Side-chain changes in an antibody Fv against an MmcQ/YjbR family protein

The starting design is an antibody Fv modelled against an MmcQ/YjbR family DNA-binding protein from Actinomycetes. It sits over a target loop and the strands on either side, using all three heavy-chain CDRs and the first light-chain CDR. Every statement about binding here rests on a prediction for the interface, with structures and outcomes alike computed rather than measured.

Target sequence: MGRSCRAVLSVGWLSVSAMTLDDVIAHCLAKPGAEESYPWGDEELVCKVGGKAFAFIGLSAKTVGVKSGVDAEDAAEWRDRFPDDITVSAYIGRYGWNRVDLGGRVPEDDVRELLDRSYDAIVAKLPKSKRPVV

Starting design: VH: EVQLVQSGAEVKKPGESLKISCKGSGYDFIGHSIGWVRQMPGKGLEWMGIIYFYKGRIRYSPSFQGQVTISADKSITTAYLQWSSLKASDTAMYYCARRDKDDGNALAYWGQGTLVTVSS VL: DIVMTQTPLSSPVTLGQPASISCRSSQSVYDQGVGDTLSWLQQRPGQPPRLLIYKVSNRVSGVPDRFSGSGAGTDFTLKISRVEAEDVGVYYCMQNVQHPYTFGGGTKVEIK

Folding the sequences together gives this model.
Amino acid sequence: MGRSCRAVLSVGWLSVSAMTLDDVIAHCLAKPGAEESYPWGDEELVCKVGGKAFAFIGLSAKTVGVKSGVDAEDAAEWRDRFPDDITVSAYIGRYGWNRVDLGGRVPEDDVRELLDRSYDAIVAKLPKSKRPVV
Amino acid sequence: EVQLVQSGAEVKKPGESLKISCKGSGYDFIGHSIGWVRQMPGKGLEWMGIIYFYKGRIRYSPSFQGQVTISADKSITTAYLQWSSLKASDTAMYYCARRDKDDGNALAYWGQGTLVTVSS
Amino acid sequence: DIVMTQTPLSSPVTLGQPASISCRSSQSVYDQGVGDTLSWLQQRPGQPPRLLIYKVSNRVSGVPDRFSGSGAGTDFTLKISRVEAEDVGVYYCMQNVQHPYTFGGGTKVEIK
């Protein structure tokens, strides 16, 4: 079994566990040109750049919807990796969008990567005049 | 019946503090944000800011950032607008208003207004 | 900030005649999940504002059918087909697609 470091691994795992809802909100809204909106009432925070959504944050459900790749295959790879915590987004899933449960086992670094990739994918499709300056 | 009831008119001197209130009733207070609107005498409507209750997030209009404080007490279903030091230019009518998700998040419900008069 | 420009500033009309109010936004007010988030408010003398129209063309319950909204993109119009005495007041367009929310400068409708 063979590792004398189980207590250390437990501490290390706690330090790399899932992002909190507040951390996700802060990360999204720190992006250049990010704008918060509540298009379906106050329980879902939609983060936009250039008028386009890059994150759908369920404040009650503690989830985040993200563009998880350029196509359905890229999105499916994330779901295969985290089958209990990443599912097809109910709103837009056929276009490479996934829903991430923030109380589950997706590590903070993977949540950050998913958020960053979603933001970058949306920015890449904006007209140049709507892209944030950075 | 959804109602927003504001505190009464205020007459103040420059430099005084003030906190006015907007009490919501007849709906799930946490689920609906409250915004504040200023109307200077004879002038149009100006957006001051809004409070979203789920995470207590506040968004100020840039011209009001640092000039007022928006807050709420969810236990008594009340939103507040507060000045630490009033100026004569703060003389205005102040409205609270609530977004309605069924009306495209438009400001479907309005308080009766609180007249604030600040004079030497 | 999205600038909302209303014209005219004043619209004196003969009772029973139409009025038309224009609102232009400096950028799109379209929300991906909601649509064009453009509303019209009426403020009668001495009263709080009142929502008339939401999402460009949807009348709030109890608003008479002589009020109609139209437009898309950045150009929007409120029409009153036959102005009545009770329609006197100031009309504002408003966008709530992005912070800060912004109002048009207002159009005063009055009977001449």

Residues are numbered sequentially along each chain, not by an antibody scheme. The target loop runs from Tyr38 to Glu43. The heavy chain meets this loop and nearby acidic residues, including target Glu36, while the light chain lies by target Pro39, Trp40 and Lys48. Each step starts from the best design so far.

Step 1 is heavy-chain Tyr52Ala, in CDR-H2, where the tyrosine rests against target Tyr38. The calculation disfavors the change, and it is dropped. The variant has no reliable pose to inspect, but alanine is probably too small to replace the contact between the two rings.

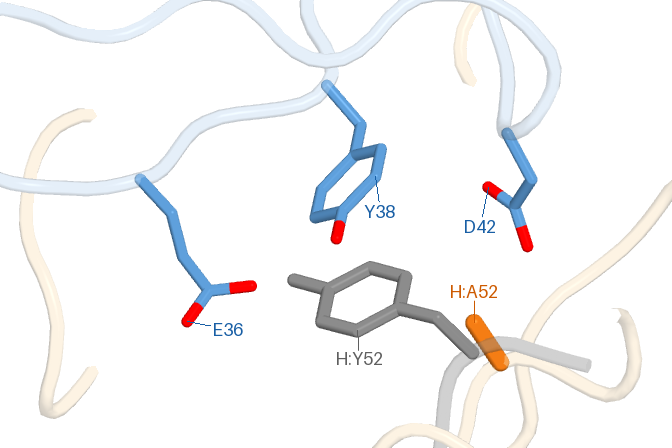
Heavy-chain Tyr52Ala is laid onto the earlier pose, with the old side chain gray, the new one orange, and target Glu36, Tyr38 and Asp42 blue. Here and below, any dashes link polar atoms that lie close in one sampled model; a bond that most other predictions lack is treated as absent in the text.

Step 2, heavy-chain Lys101Glu, reverses the charge of a CDR-H3 residue lying against target Gly41. It comes out behind in the prediction, and the antibody cannot be placed with confidence. A plausible cause is repulsion between the new carboxylate and nearby target Asp42. Lysine stays.

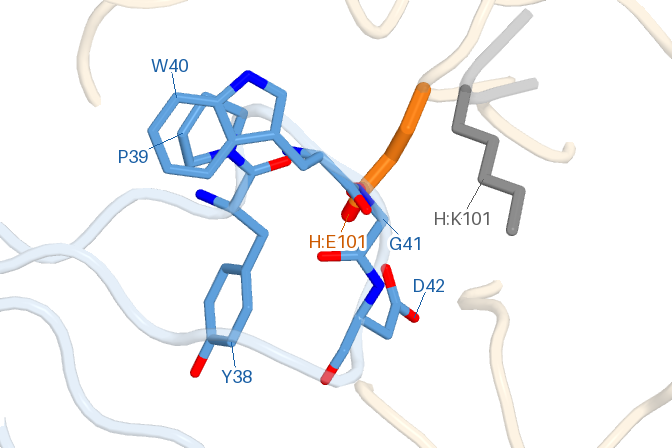
Heavy-chain Lys101Glu is overlaid on the earlier pose beside target Tyr38 through Asp42.

Step 3 is heavy-chain Tyr52Phe, which removes only the hydroxyl from the ring touching target Tyr38. This is predicted to destabilize the complex, so tyrosine remains. The pose is uncertain, but the result suggests that a ring alone is not enough and that the hydroxyl matters too.

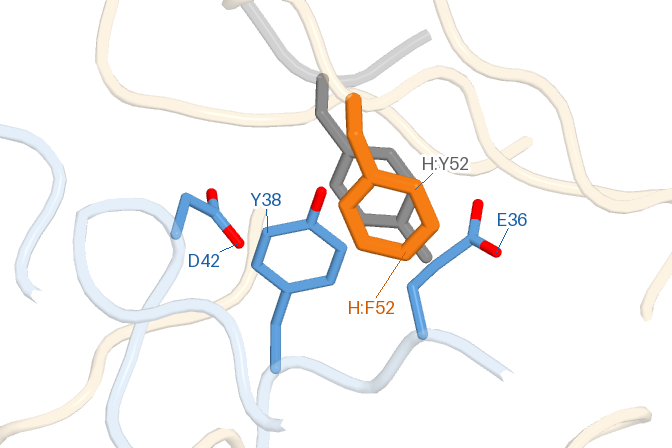
Heavy-chain Tyr52Phe is shown with target Glu36, Tyr38 and Asp42.

Step 4 combines heavy-chain Arg99Tyr + light-chain Val34Thr. The CDR-H3 arginine forms a salt bridge with target Asp42 and a hydrogen bond to the Tyr38 backbone, and the CDR-L1 valine touches target Pro39. The pair is predicted to be harmful, and neither change is kept. No dependable pose emerges. Losing the charge pair could be responsible, as could putting a hydroxyl against proline, and this step cannot separate the two.

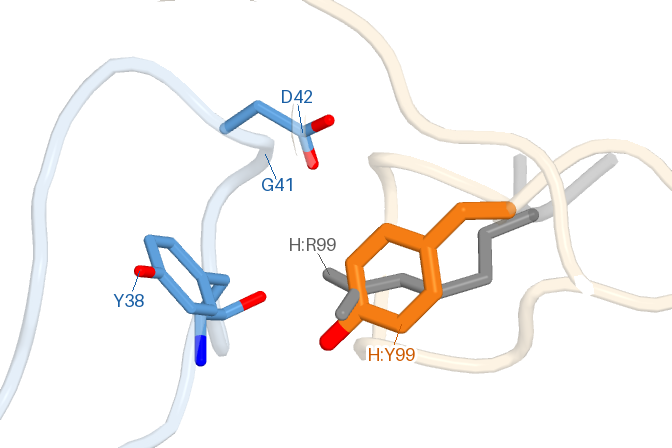
Heavy-chain Arg99Tyr is laid onto the earlier pose near target Tyr38, Gly41 and Asp42.

Step 5, heavy-chain Gly31Tyr, adds a ring in CDR-H1 where glycine only grazes target Asp42. The variant is disfavored by the calculation and set aside. Its placement is unresolved, so the idea that a bulky ring fits poorly here is only an inference.

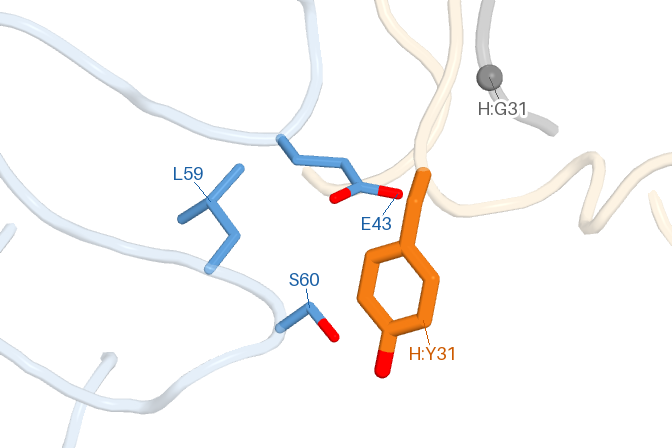
Heavy-chain Gly31Tyr appears with target Glu43, Leu59 and Ser60.

Step 6 is heavy-chain Asn105Leu. This CDR-H3 asparagine hydrogen-bonds to the backbone of target Tyr38 and Pro39. Leucine comes out behind in the prediction and is not retained. There is no trustworthy pose, but leucine, though similar in size, has no side-chain amide and would presumably leave those backbone groups without a partner.

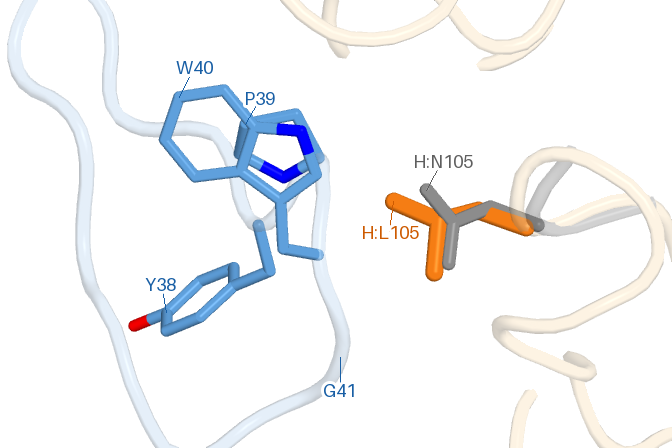
Heavy-chain Asn105Leu is overlaid on the earlier pose beside target Tyr38 through Gly41.

Step 7, heavy-chain Gly31Lys, again replaces the glycine at the edge of target Asp42. It is predicted to stabilize the complex and is carried forward. The lysine lies along target Glu43 and forms a salt bridge with it. Heavy-chain Lys55 and Arg57 also gain packing against target Ile25 and Glu36, respectively. A flexible, positive side chain seems to suit this acidic patch better than a ring.

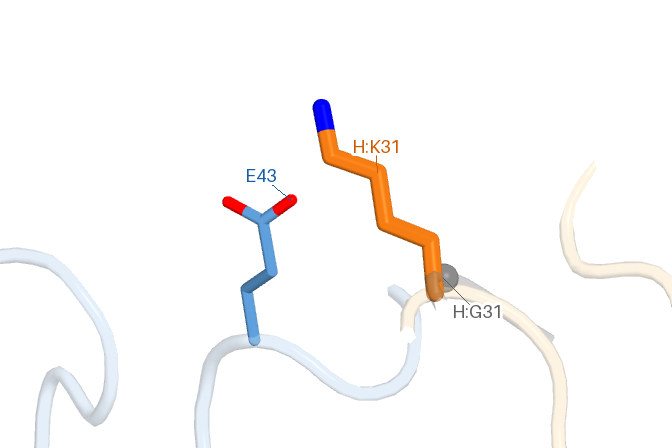
Heavy-chain Gly31Lys is shown with target Glu43.

Step 8 is light-chain Gly33Leu, in CDR-L1, where the glycine backbone hydrogen-bonds to target Trp40. The calculation favors it, making this the best design so far. Leucine nestles against target Pro39, Trp40, Val46 and Phe56, and light-chain Gln32 gains contact with target Lys52. The likely benefit is burial of a hydrophobic patch that glycine cannot cover.

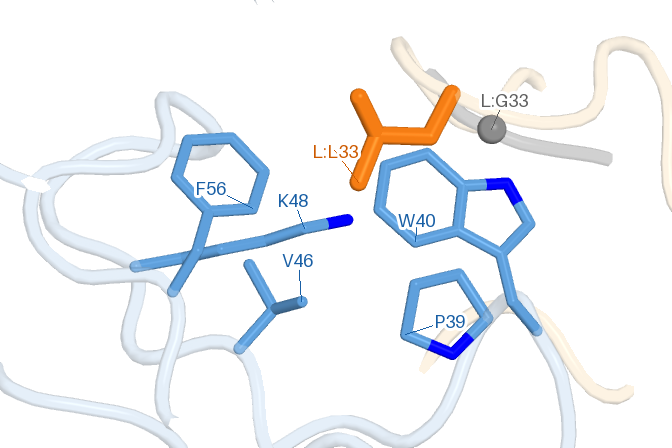
Light-chain Gly33Leu is drawn among target Pro39, Trp40, Val46, Lys48 and Phe56.

Step 9, light-chain Leu33Ile, puts an isomer on that same hydrophobic patch. It is predicted to be harmful, so leucine stays. Isoleucine touches the same target residues, and the contacts therefore do not explain the result. Branching closer to the backbone may make the fit less comfortable.

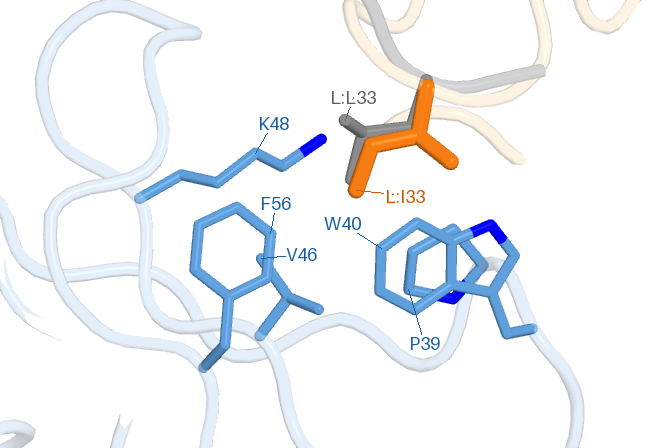
Light-chain Leu33Ile is drawn among target Pro39, Trp40, Val46, Lys48 and Phe56.

Step 10 is heavy-chain Arg59Tyr. This CDR-H2 arginine lies against target Glu36, on a strand, and forms a salt bridge with it. The variant comes out far behind in the prediction and is discarded. Tyrosine still touches Glu36 and hydrogen-bonds to it, but a neutral hydroxyl is probably a poor substitute for a positive charge. Elsewhere, heavy-chain Lys101 loses contact with target Gly41, while heavy-chain Asn105 gains a hydrogen bond to the target Tyr38 backbone.

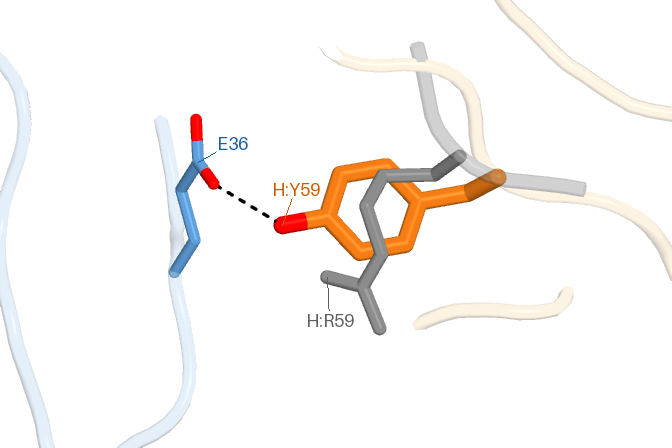
Heavy-chain Arg59Tyr appears with target Glu36.

Step 11, heavy-chain Lys55Ala, shortens a CDR-H2 residue that forms a salt bridge with target Asp22 and touches Ile25 and Leu59. The change is predicted to be helpful and is kept. Alanine sits against target Tyr38, heavy-chain Arg57 reaches Leu29 on a target helix, and heavy-chain Asn105 gains a hydrogen bond to the Tyr38 backbone. Light-chain Gln32 loses its bond to the target Ala53 backbone. The smaller residue may let the loop settle in a way that outweighs the lost salt bridge.

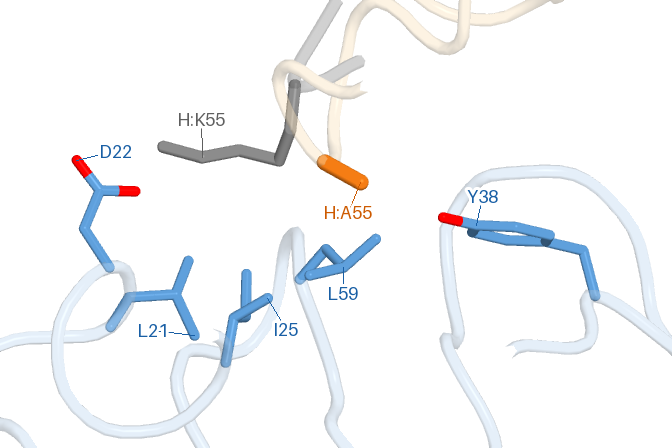
Heavy-chain Lys55Ala is shown with target Leu21, Asp22, Ile25, Tyr38 and Leu59.

Step 12 is light-chain Asp31Ala, at a CDR-L1 aspartate that pairs with target Lys48. The calculation disfavors it, and aspartate remains. Alanine hardly reaches Lys48, and light-chain Leu33 loses contact with target Pro39 and Val46, although light-chain Gln32 regains its bond to target Ala53. The salt bridge may thus also hold the leucine in position.

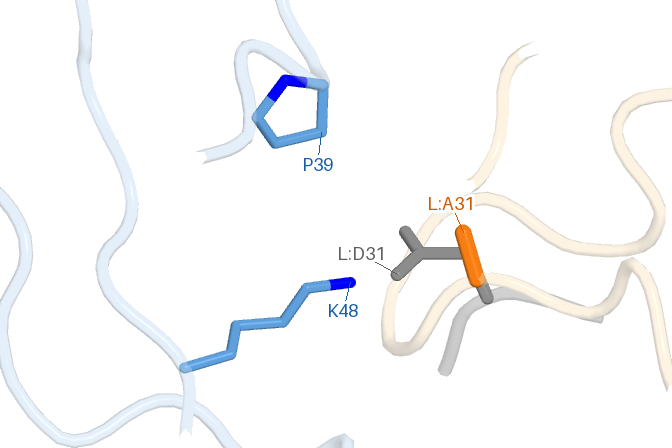
Light-chain Asp31Ala appears with target Pro39 and Lys48.

Step 13 is heavy-chain Lys31Phe. In the model of the best design so far, this lysine only brushes target Asp42 and Glu43. Phenylalanine is predicted to destabilize the complex and is dropped. Its ring rests on Glu43 but offers no countercharge. Together with the tyrosine result, this suggests a preference for positive charge over aromatic bulk, even though the lysine's salt bridge is not present in every model.

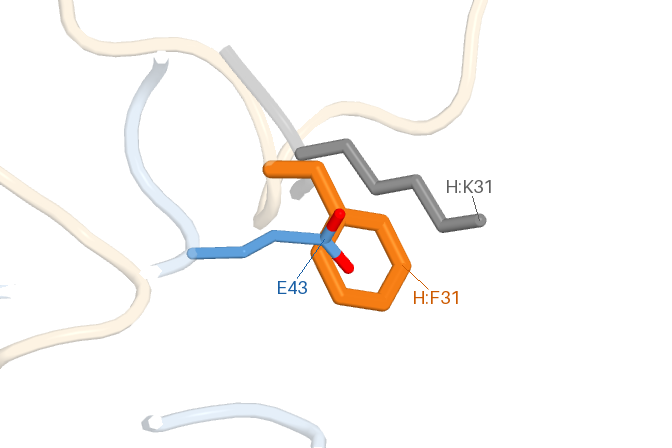
Heavy-chain Lys31Phe is shown with target Glu43.

Step 14 combines heavy-chain Tyr54Leu + light-chain Gln32Asp. The CDR-H2 tyrosine touches target Asp42, Glu43, Leu59 and Ser60, and the CDR-L1 glutamine hydrogen-bonds to target Lys52. The pair comes out ahead in the prediction, and both changes are carried forward. Leucine keeps the contacts with Glu43 and Leu59, while aspartate forms salt bridges with target Lys48 and Lys52. Better charge matching or a trimmer hydrophobic fit could each contribute, but neither change is tested alone.

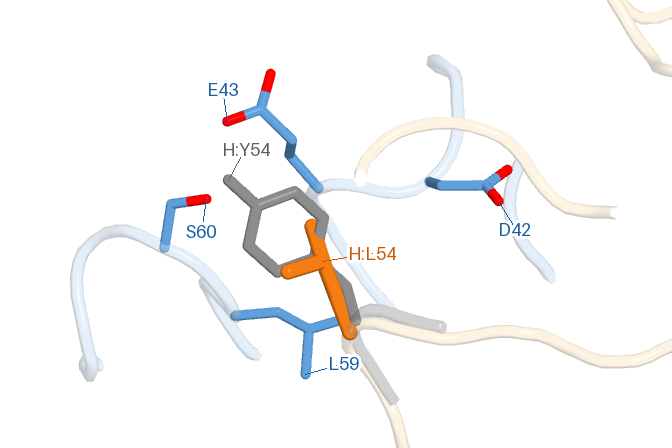
Heavy-chain Tyr54Leu is drawn with target Asp42, Glu43, Leu59 and Ser60.

Step 15, heavy-chain Ala108Gly, alters a CDR-H3 residue with no consistent contact with the target. It is predicted to be harmless but brings no clear gain, so alanine stays. Glycine makes no lasting contact either, which probably explains the indifference.

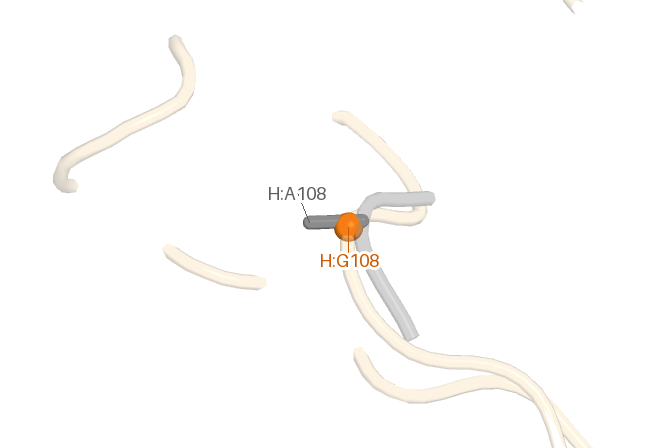
Heavy-chain Ala108Gly is shown with no target residue near enough to draw.

The best design overall carries heavy-chain Gly31Lys + Tyr54Leu + Lys55Ala and light-chain Gln32Asp + Gly33Leu. It comes out far ahead of the starting design in the prediction, with a confidently modelled interface.

Final design: VH: EVQLVQSGAEVKKPGESLKISCKGSGYDFIKHSIGWVRQMPGKGLEWMGIIYFLAGRIRYSPSFQGQVTISADKSITTAYLQWSSLKASDTAMYYCARRDKDDGNALAYWGQGTLVTVSS VL: DIVMTQTPLSSPVTLGQPASISCRSSQSVYDDLVGDTLSWLQQRPGQPPRLLIYKVSNRVSGVPDRFSGSGAGTDFTLKISRVEAEDVGVYYCMQNVQHPYTFGGGTKVEIK

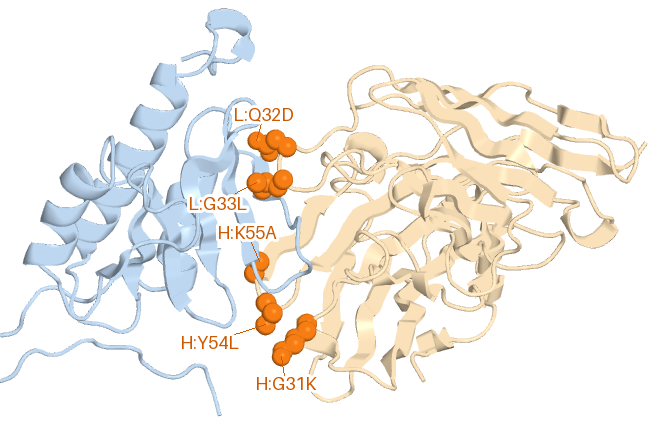
The whole final complex shows the target in pale blue and the antibody in pale orange, with side chains that differ from the start as orange spheres.

Against this target, the predictions favor a binder that matches two oppositely charged regions. On the acidic side, they favor heavy-chain Arg59 against target Glu36, heavy-chain Lys31 near target Glu43, and heavy-chain Lys101 beside the loop. Heavy-chain Arg99 pairs with target Asp42, though it is never changed alone. On the basic side, they favor light-chain Asp31 against target Lys48. Light-chain Asp32, which also reaches target Lys52, is favored jointly with heavy-chain Leu54.

Around the target loop, the predictions favor heavy-chain Tyr52 and a small heavy-chain residue 55 against Tyr38, heavy-chain Asn105 bonding to the backbone, and light-chain Leu33 on the patch by Pro39 and Trp40. In the heavy chain, they argue against aromatic rings at 31 and especially 59, trimming Tyr52, an acid at 101, and leucine at 105. In the light chain, they argue against removing the charge at 31 or exchanging Leu33 even for isoleucine.